Nanobody design against Lysinibacillus FliS

The target is FliS from Lysinibacillus, a chaperone that binds flagellin before its export. The site is a mostly helical surface, where a hydrophobic patch is bordered by charged side chains.

Target sequence: MPTNVETQHTGNQNHVATASPGELTLMLYEGCLKFLHQARVAIQDENRQGKDANIQKAQAIIHELMTTLNMDYDMSKNMFALYEYMNHRLLEVHMQDDLVILEEVEGLIREFHDTWKKVI

Starting nanobody: QVQLVESGGGLVQAGGSLRLSCAASGNISSIKDMGWYRQTPGSQRELVATILLLRSAAAGNTNYVDSVKGRFTISGDNAKNTVYLQMSSLKPEDTAVYYCNLDDMRGMPQGGPAYWGQGTQVTVSS

Here is the predicted structure of the unmutated complex.
Amino acid sequence: MPTNVETQHTGNQNHVATASPGELTLMLYEGCLKFLHQARVAIQDENRQGKDANIQKAQAIIHELMTTLNMDYDMSKNMFALYEYMNHRLLEVHMQDDLVILEEVEGLIREFHDTWKKVI
Amino acid sequence: QVQLVESGGGLVQAGGSLRLSCAASGNISSIKDMGWYRQTPGSQRELVATILLLRSAAAGNTNYVDSVKGRFTISGDNAKNTVYLQMSSLKPEDTAVYYCNLDDMRGMPQGGPAYWGQGTQVTVSS
């Protein structure tokens, strides 16, 4: 059911404001964590459609993160492999409703989020 | 501030089609989840369809309520901050006020700001 959770918005400018590359990455981590949380709630509520939609959106965000990597750097190769791992694990949540796997991916994304937030 | 302006509603006969548009303006992220909800008097708003708009041209990450699958198609133009709902094979039970929604994914994980349009009436006569 829609509309039970509305929060105050904080926008402040004209038409489209573009975030810096660092801010966009942080927003991607935040969005991913939001969708993973909603997938957890959906699993707990036995809401298969909600689970599938939220996991798919989280995976789309992880794919977007992968496209932002400059693969000329070794660190980016390691991050790419971790993102691939996360998407594979999320496919297993699709199949098995495994909250432990969901928590694993959630923890990895939160670690990246917290690290990224400190350096930007 | 974000403003959402819906258009495209109206009166249509059962079996007909309408196309809703929602244009967002203001301080809008280039990544956001947009969609359509609908409401009849005396009921809570019901999700109709959402689409996750990302910077890359990924295939749509859409979600539909079961009652509209196969009849409604949501699409978006991220560069224009605009979402569209193509409604086909309309039924009298689709009659409602349709509201555009935008969640630009700032704020975690308890949800960030969500923005709503003023709504557009869709009336499907039998």

Residues are numbered sequentially along each chain, with no antibody scheme. All structures and effects on binding come from a prediction model's assessment of the interface, and none is measured. The starting design is the current lead until a candidate displaces it.

G107P/P109I changes the binder's CDR3, where G107 grazes target E30 and P109 lies at the edge of target K34 and H37. Predicted affinity falls, and the model cannot place the binder reliably. Adding a proline and removing another moves the loop's backbone restraints, which may disturb its shape, though neither change is tested alone.

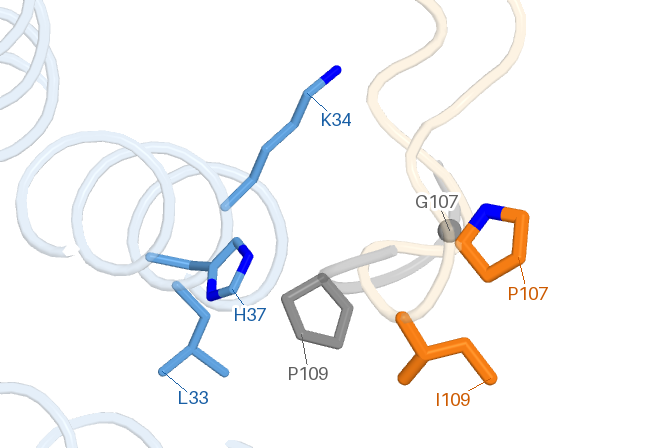
P109I and G107P near target L33, K34 and H37, with old side chains in gray, new ones in orange and target residues in blue. These views use one predicted model apiece and draw its polar contacts as dashes; a bond that most other predictions lack is treated as absent in the text.

D33T/L54P alters CDR1 and CDR2. Binder D33 rests against target F35 and forms a salt bridge with K57, while binder L54 lies on target A60 and E64. The candidate comes out behind in the prediction, with no dependable pose. Threonine lacks the charge for the salt bridge, and proline shortens the side chain and constrains the backbone. Either could be responsible.

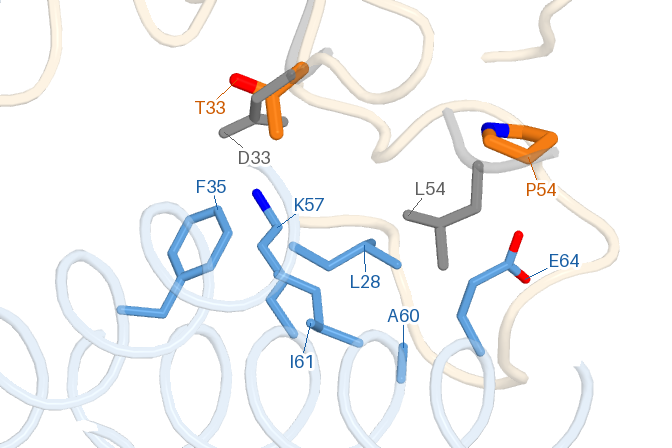
D33T/L54P laid onto the earlier pose, with target L28, F35, K57, A60, I61 and E64.

N27Q lengthens a CDR1 side chain that only brushes target N14, H15 and A17. It is predicted to impair binding, and the binder's placement becomes uncertain. Such faint contacts do not explain why one extra methylene matters.

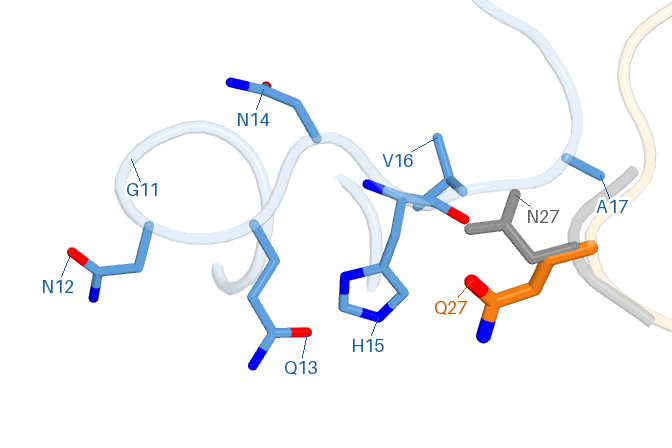
N27Q beside target residues G11 to A17.

G26L/Y115P replaces a CDR1 glycine and a CDR3 tyrosine, neither in steady contact with the target. The pair is inferior by the score and yields no trustworthy pose. The cause may lie within the nanobody, since glycine permits backbone angles that leucine disfavors and proline restricts them further.

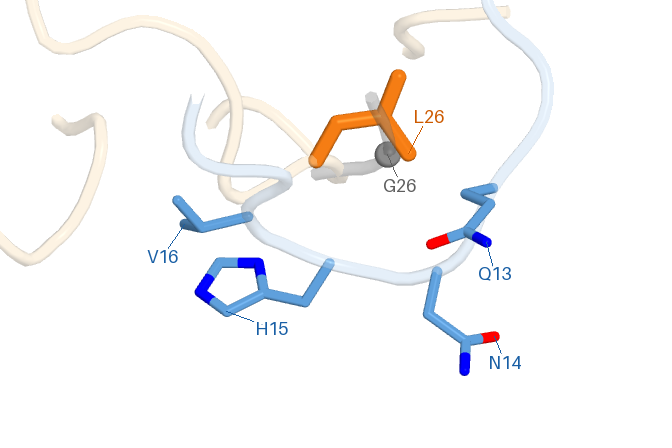
G26L laid onto the earlier pose, near target Q13, N14, H15 and V16.

M108T shortens a CDR3 side chain that lies against target E30. Predicted affinity rises, and this candidate becomes the current lead. The pose shifts, T108 has no lasting target contact, and binder S29 loosens its hold on target M27. The contacts do not account for the gain, but they suggest that touching E30 from this position is dispensable.

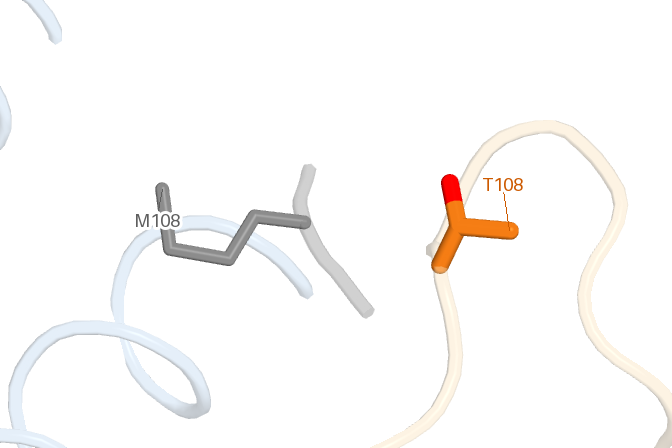
M108T with the old binder laid onto the new pose, where no target residue is close enough to be drawn.

S29V/P109D acts on CDR1 and CDR3. In the current lead, binder S29 just reaches target M27, and binder P109 sits against target K34. The candidate comes out ahead in the prediction, so both changes are kept alongside M108T. V29 now rests firmly on M27, while D109 only grazes target H37. A nonpolar valine plausibly suits methionine better than a hydroxyl does, but the gain belongs to the pair.

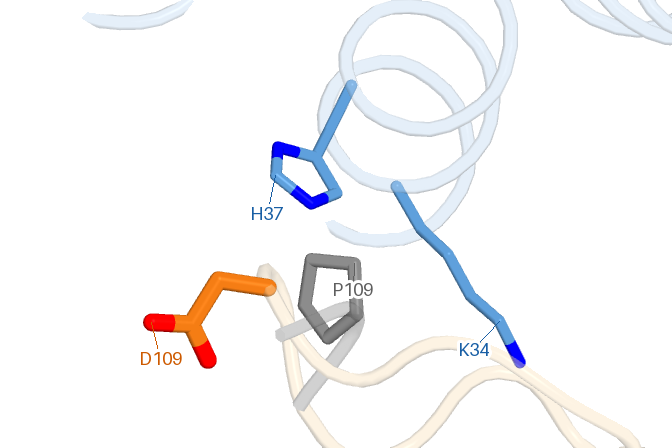
P109D beside target K34 and H37.

L54K/S56L changes the stretch of CDR2 facing target E64. Binder L54 covers A60 and E64, and binder S56 makes side-chain and backbone hydrogen bonds to E64. Predicted affinity falls sharply, and no reliable pose remains. Lysine might seem a good partner for glutamate, but it puts a charge where leucine covered nonpolar surface, and leucine at 56 cannot supply the serine's hydroxyl. The two effects cannot be separated.

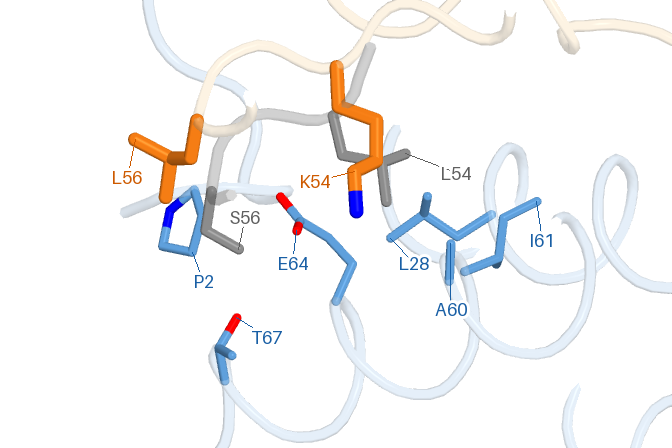
L54K/S56L with target P2, L28, A60, I61, E64 and T67.

R55I/T108I introduces isoleucine in CDR2 and CDR3. Binder R55 leans on target L24 and makes a backbone hydrogen bond to E64, while binder T108 now skims target E30 and L33. Predicted binding is essentially unchanged, and the current lead stays. I55 keeps both of arginine's contacts, which makes sense because neither requires a charge. I108 settles against target E30 and H113, so added contact here brings no net benefit, at least in this pairing.

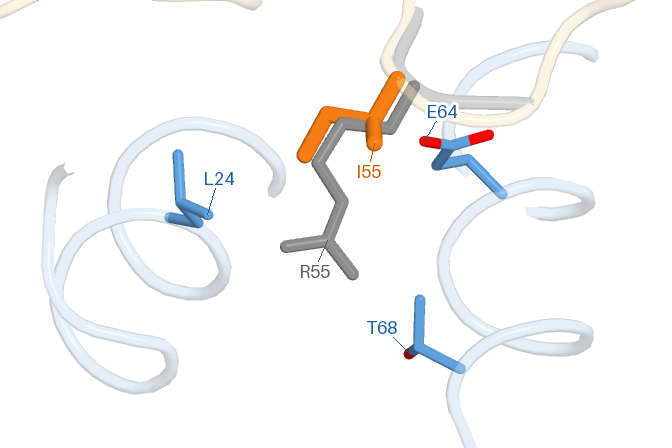
R55I with target L24, E64 and T68.

G112S adds a small polar side chain at a CDR3 position with no consistent target contact. The candidate is about level by the score and is not carried forward. S112 only brushes target K34, probably too lightly to matter.

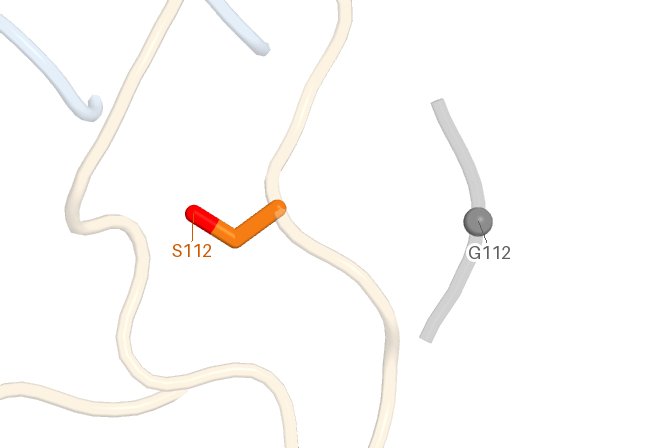
G112S with the old binder laid onto the new pose, and no target residue near enough to be drawn.

M105F puts an aromatic ring in CDR3, where the methionine rests on target G31 and F35. The change is predicted to improve binding and joins the current lead. F105 keeps those contacts and extends to target M27, E30 and K34. Because G31 has no side chain, it likely leaves a hollow on the helix that a flat ring can fill, walled by F35, M27 and the carbon portions of E30 and K34.

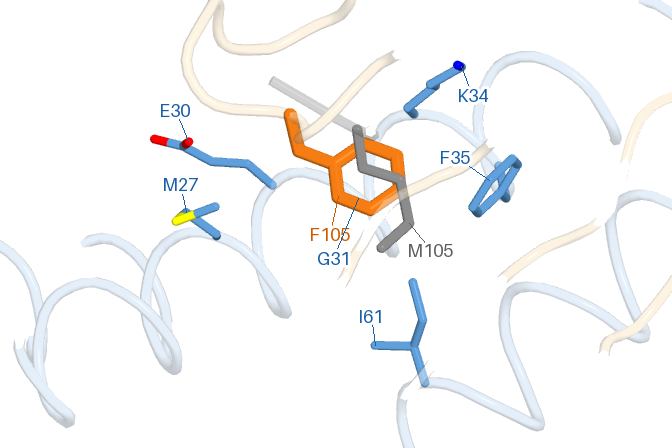
M105F among target M27, E30, G31, K34, F35 and I61.

L52F/F105Y enlarges side chains on either side of target F35. Binder L52, in CDR2, sits against F35, K57 and I61, and binder F105 covers the patch around G31. The candidate is far inferior by the score, and the model finds no convincing pose. A ring may be too bulky at 52, or the tyrosine hydroxyl may be buried without a partner at 105. The pair does not reveal which.

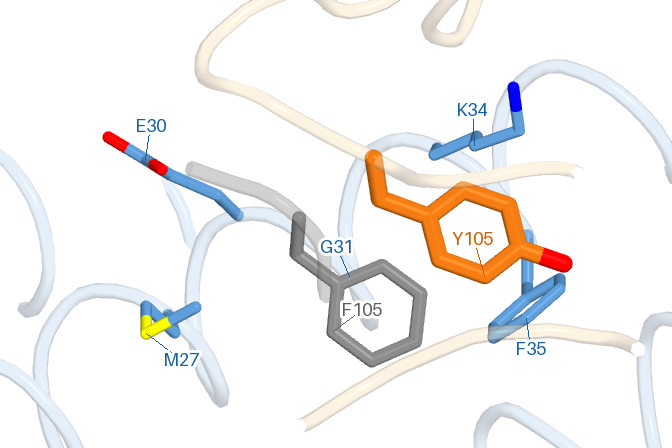
F105Y with target M27, E30, G31, K34 and F35.

I31Y/T50Y brings tyrosines into CDR1 and CDR2. Binder I31 lies on target L24, M27 and L28, and binder T50 hydrogen bonds to target K57. Predicted affinity falls. Y31 touches the same residues as before, while Y50 trades the bond to K57 for packing against A53 and K57 and a hydrogen bond to Q56. The pose shifts: binder T62 and N63 also gain hydrogen bonds to target Q56, but N63 leaves A53 and binder F105 leaves E30. The larger rings may push the binder out of its closer fit, at a cost the new bonds do not repay.

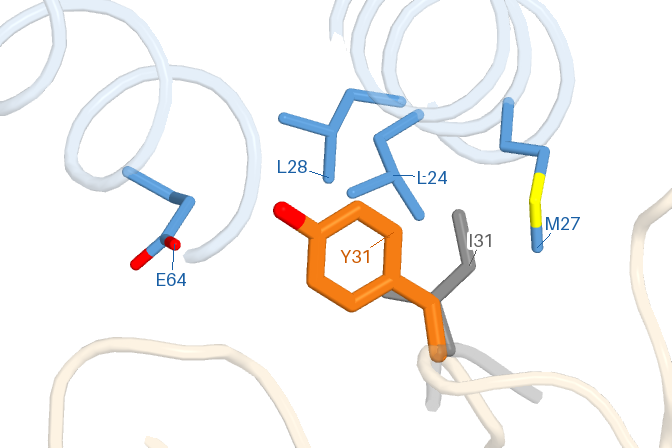
I31Y with target L24, M27, L28 and E64.

L52R places a long, charged side chain where the binder's leucine meets target F35, K57 and I61. It comes out far behind in the prediction, without a settled pose. Arginine would bring positive charge onto nonpolar surface right beside K57, and its size may be a problem as well.

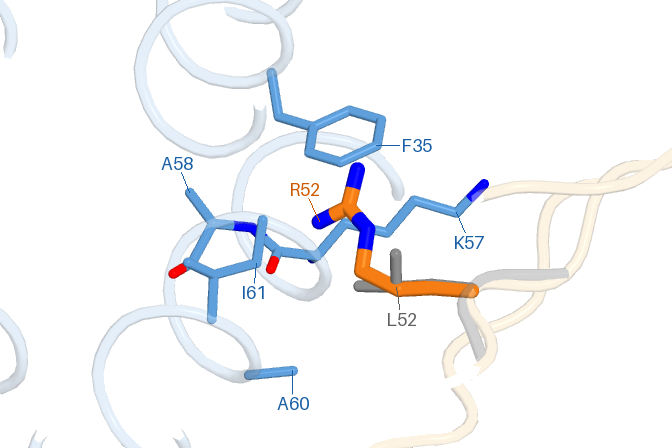
L52R laid onto the earlier pose, with target F35, K57, A58, A60 and I61.

F105H swaps the binder's phenyl ring, which spans target M27, E30, G31, K34 and F35, for an imidazole. Predicted affinity falls steeply. H105 retains G31, K34 and F35 but loses M27 and E30. Elsewhere, binder I31 comes off target L24, L52 comes off I61, and R55 loses a salt bridge to E64 that is present in the current lead. Histidine keeps much the same contacts that methionine had, so its polarity probably matters as well as its smaller reach.

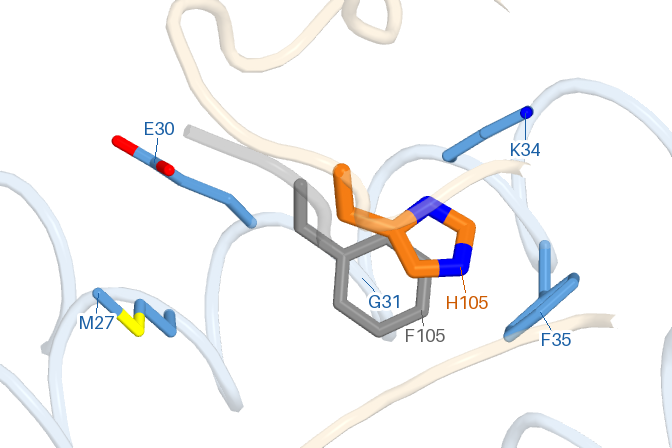
F105H with target M27, E30, G31, K34 and F35.

L52P puts proline in place of the CDR2 leucine that contacts target F35, K57 and I61. It is predicted to impair binding severely, and the pose is again unresolved. Proline is largely nonpolar, but it is short and may distort the backbone. Taken with the arginine result and the paired phenylalanine result, this suggests that the position needs leucine's shape as well as its hydrophobicity.

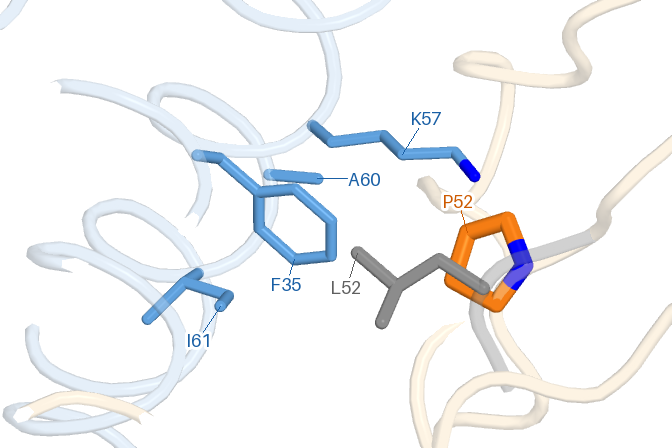
L52P laid onto the earlier pose, with target F35, K57, A60 and I61.

The best design overall carries S29V/M105F/M108T/P109D. It is far superior to the start by the score, and its interface is modelled with confidence.

Final nanobody: QVQLVESGGGLVQAGGSLRLSCAASGNIVSIKDMGWYRQTPGSQRELVATILLLRSAAAGNTNYVDSVKGRFTISGDNAKNTVYLQMSSLKPEDTAVYYCNLDDFRGTDQGGPAYWGQGTQVTVSS

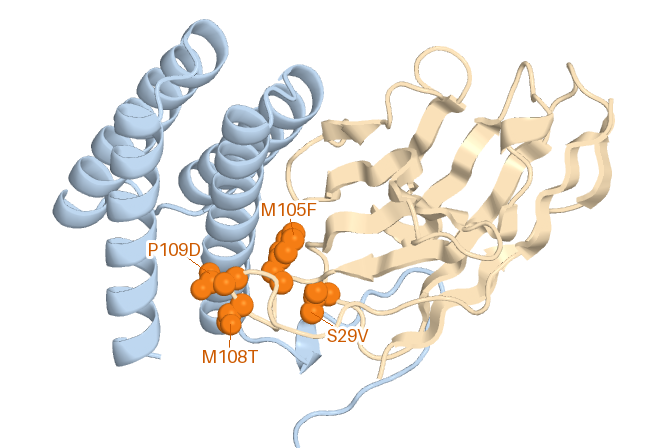
The final complex, with the target in pale blue, the binder in pale orange and the side chains that differ from the start as orange spheres.

For this target, the predictions favor well-fitted nonpolar side chains at the center of the interface. The clearest preferences are phenylalanine at binder 105, over target G31 and beside F35, and leucine at binder 52, against target F35, K57 and I61. Binder V29 and I31 extend this surface across target L24, M27 and L28, and binder L54 covers target A60, I61 and E64, though these positions were changed only in pairs.

Around that center, the favored design matches the target's charges. Binder D33 and T50 engage target K57, binder D103 pairs with target K34, and binder R55 and S56 hold target E64. The arginine appears replaceable, with its backbone hydrogen bond surviving the swap. Binder 108 needs no firm target contact, and 112 tolerates serine.

The predictions argue against charge or proline at binder 52 and a polar ring at 105. Less certainly, they discourage tyrosines at 31 and 50 together, new prolines in the loops, and paired changes that remove the side chains bonding to target K57 or E64. Additional contacts help little if they come at the expense of the central fit.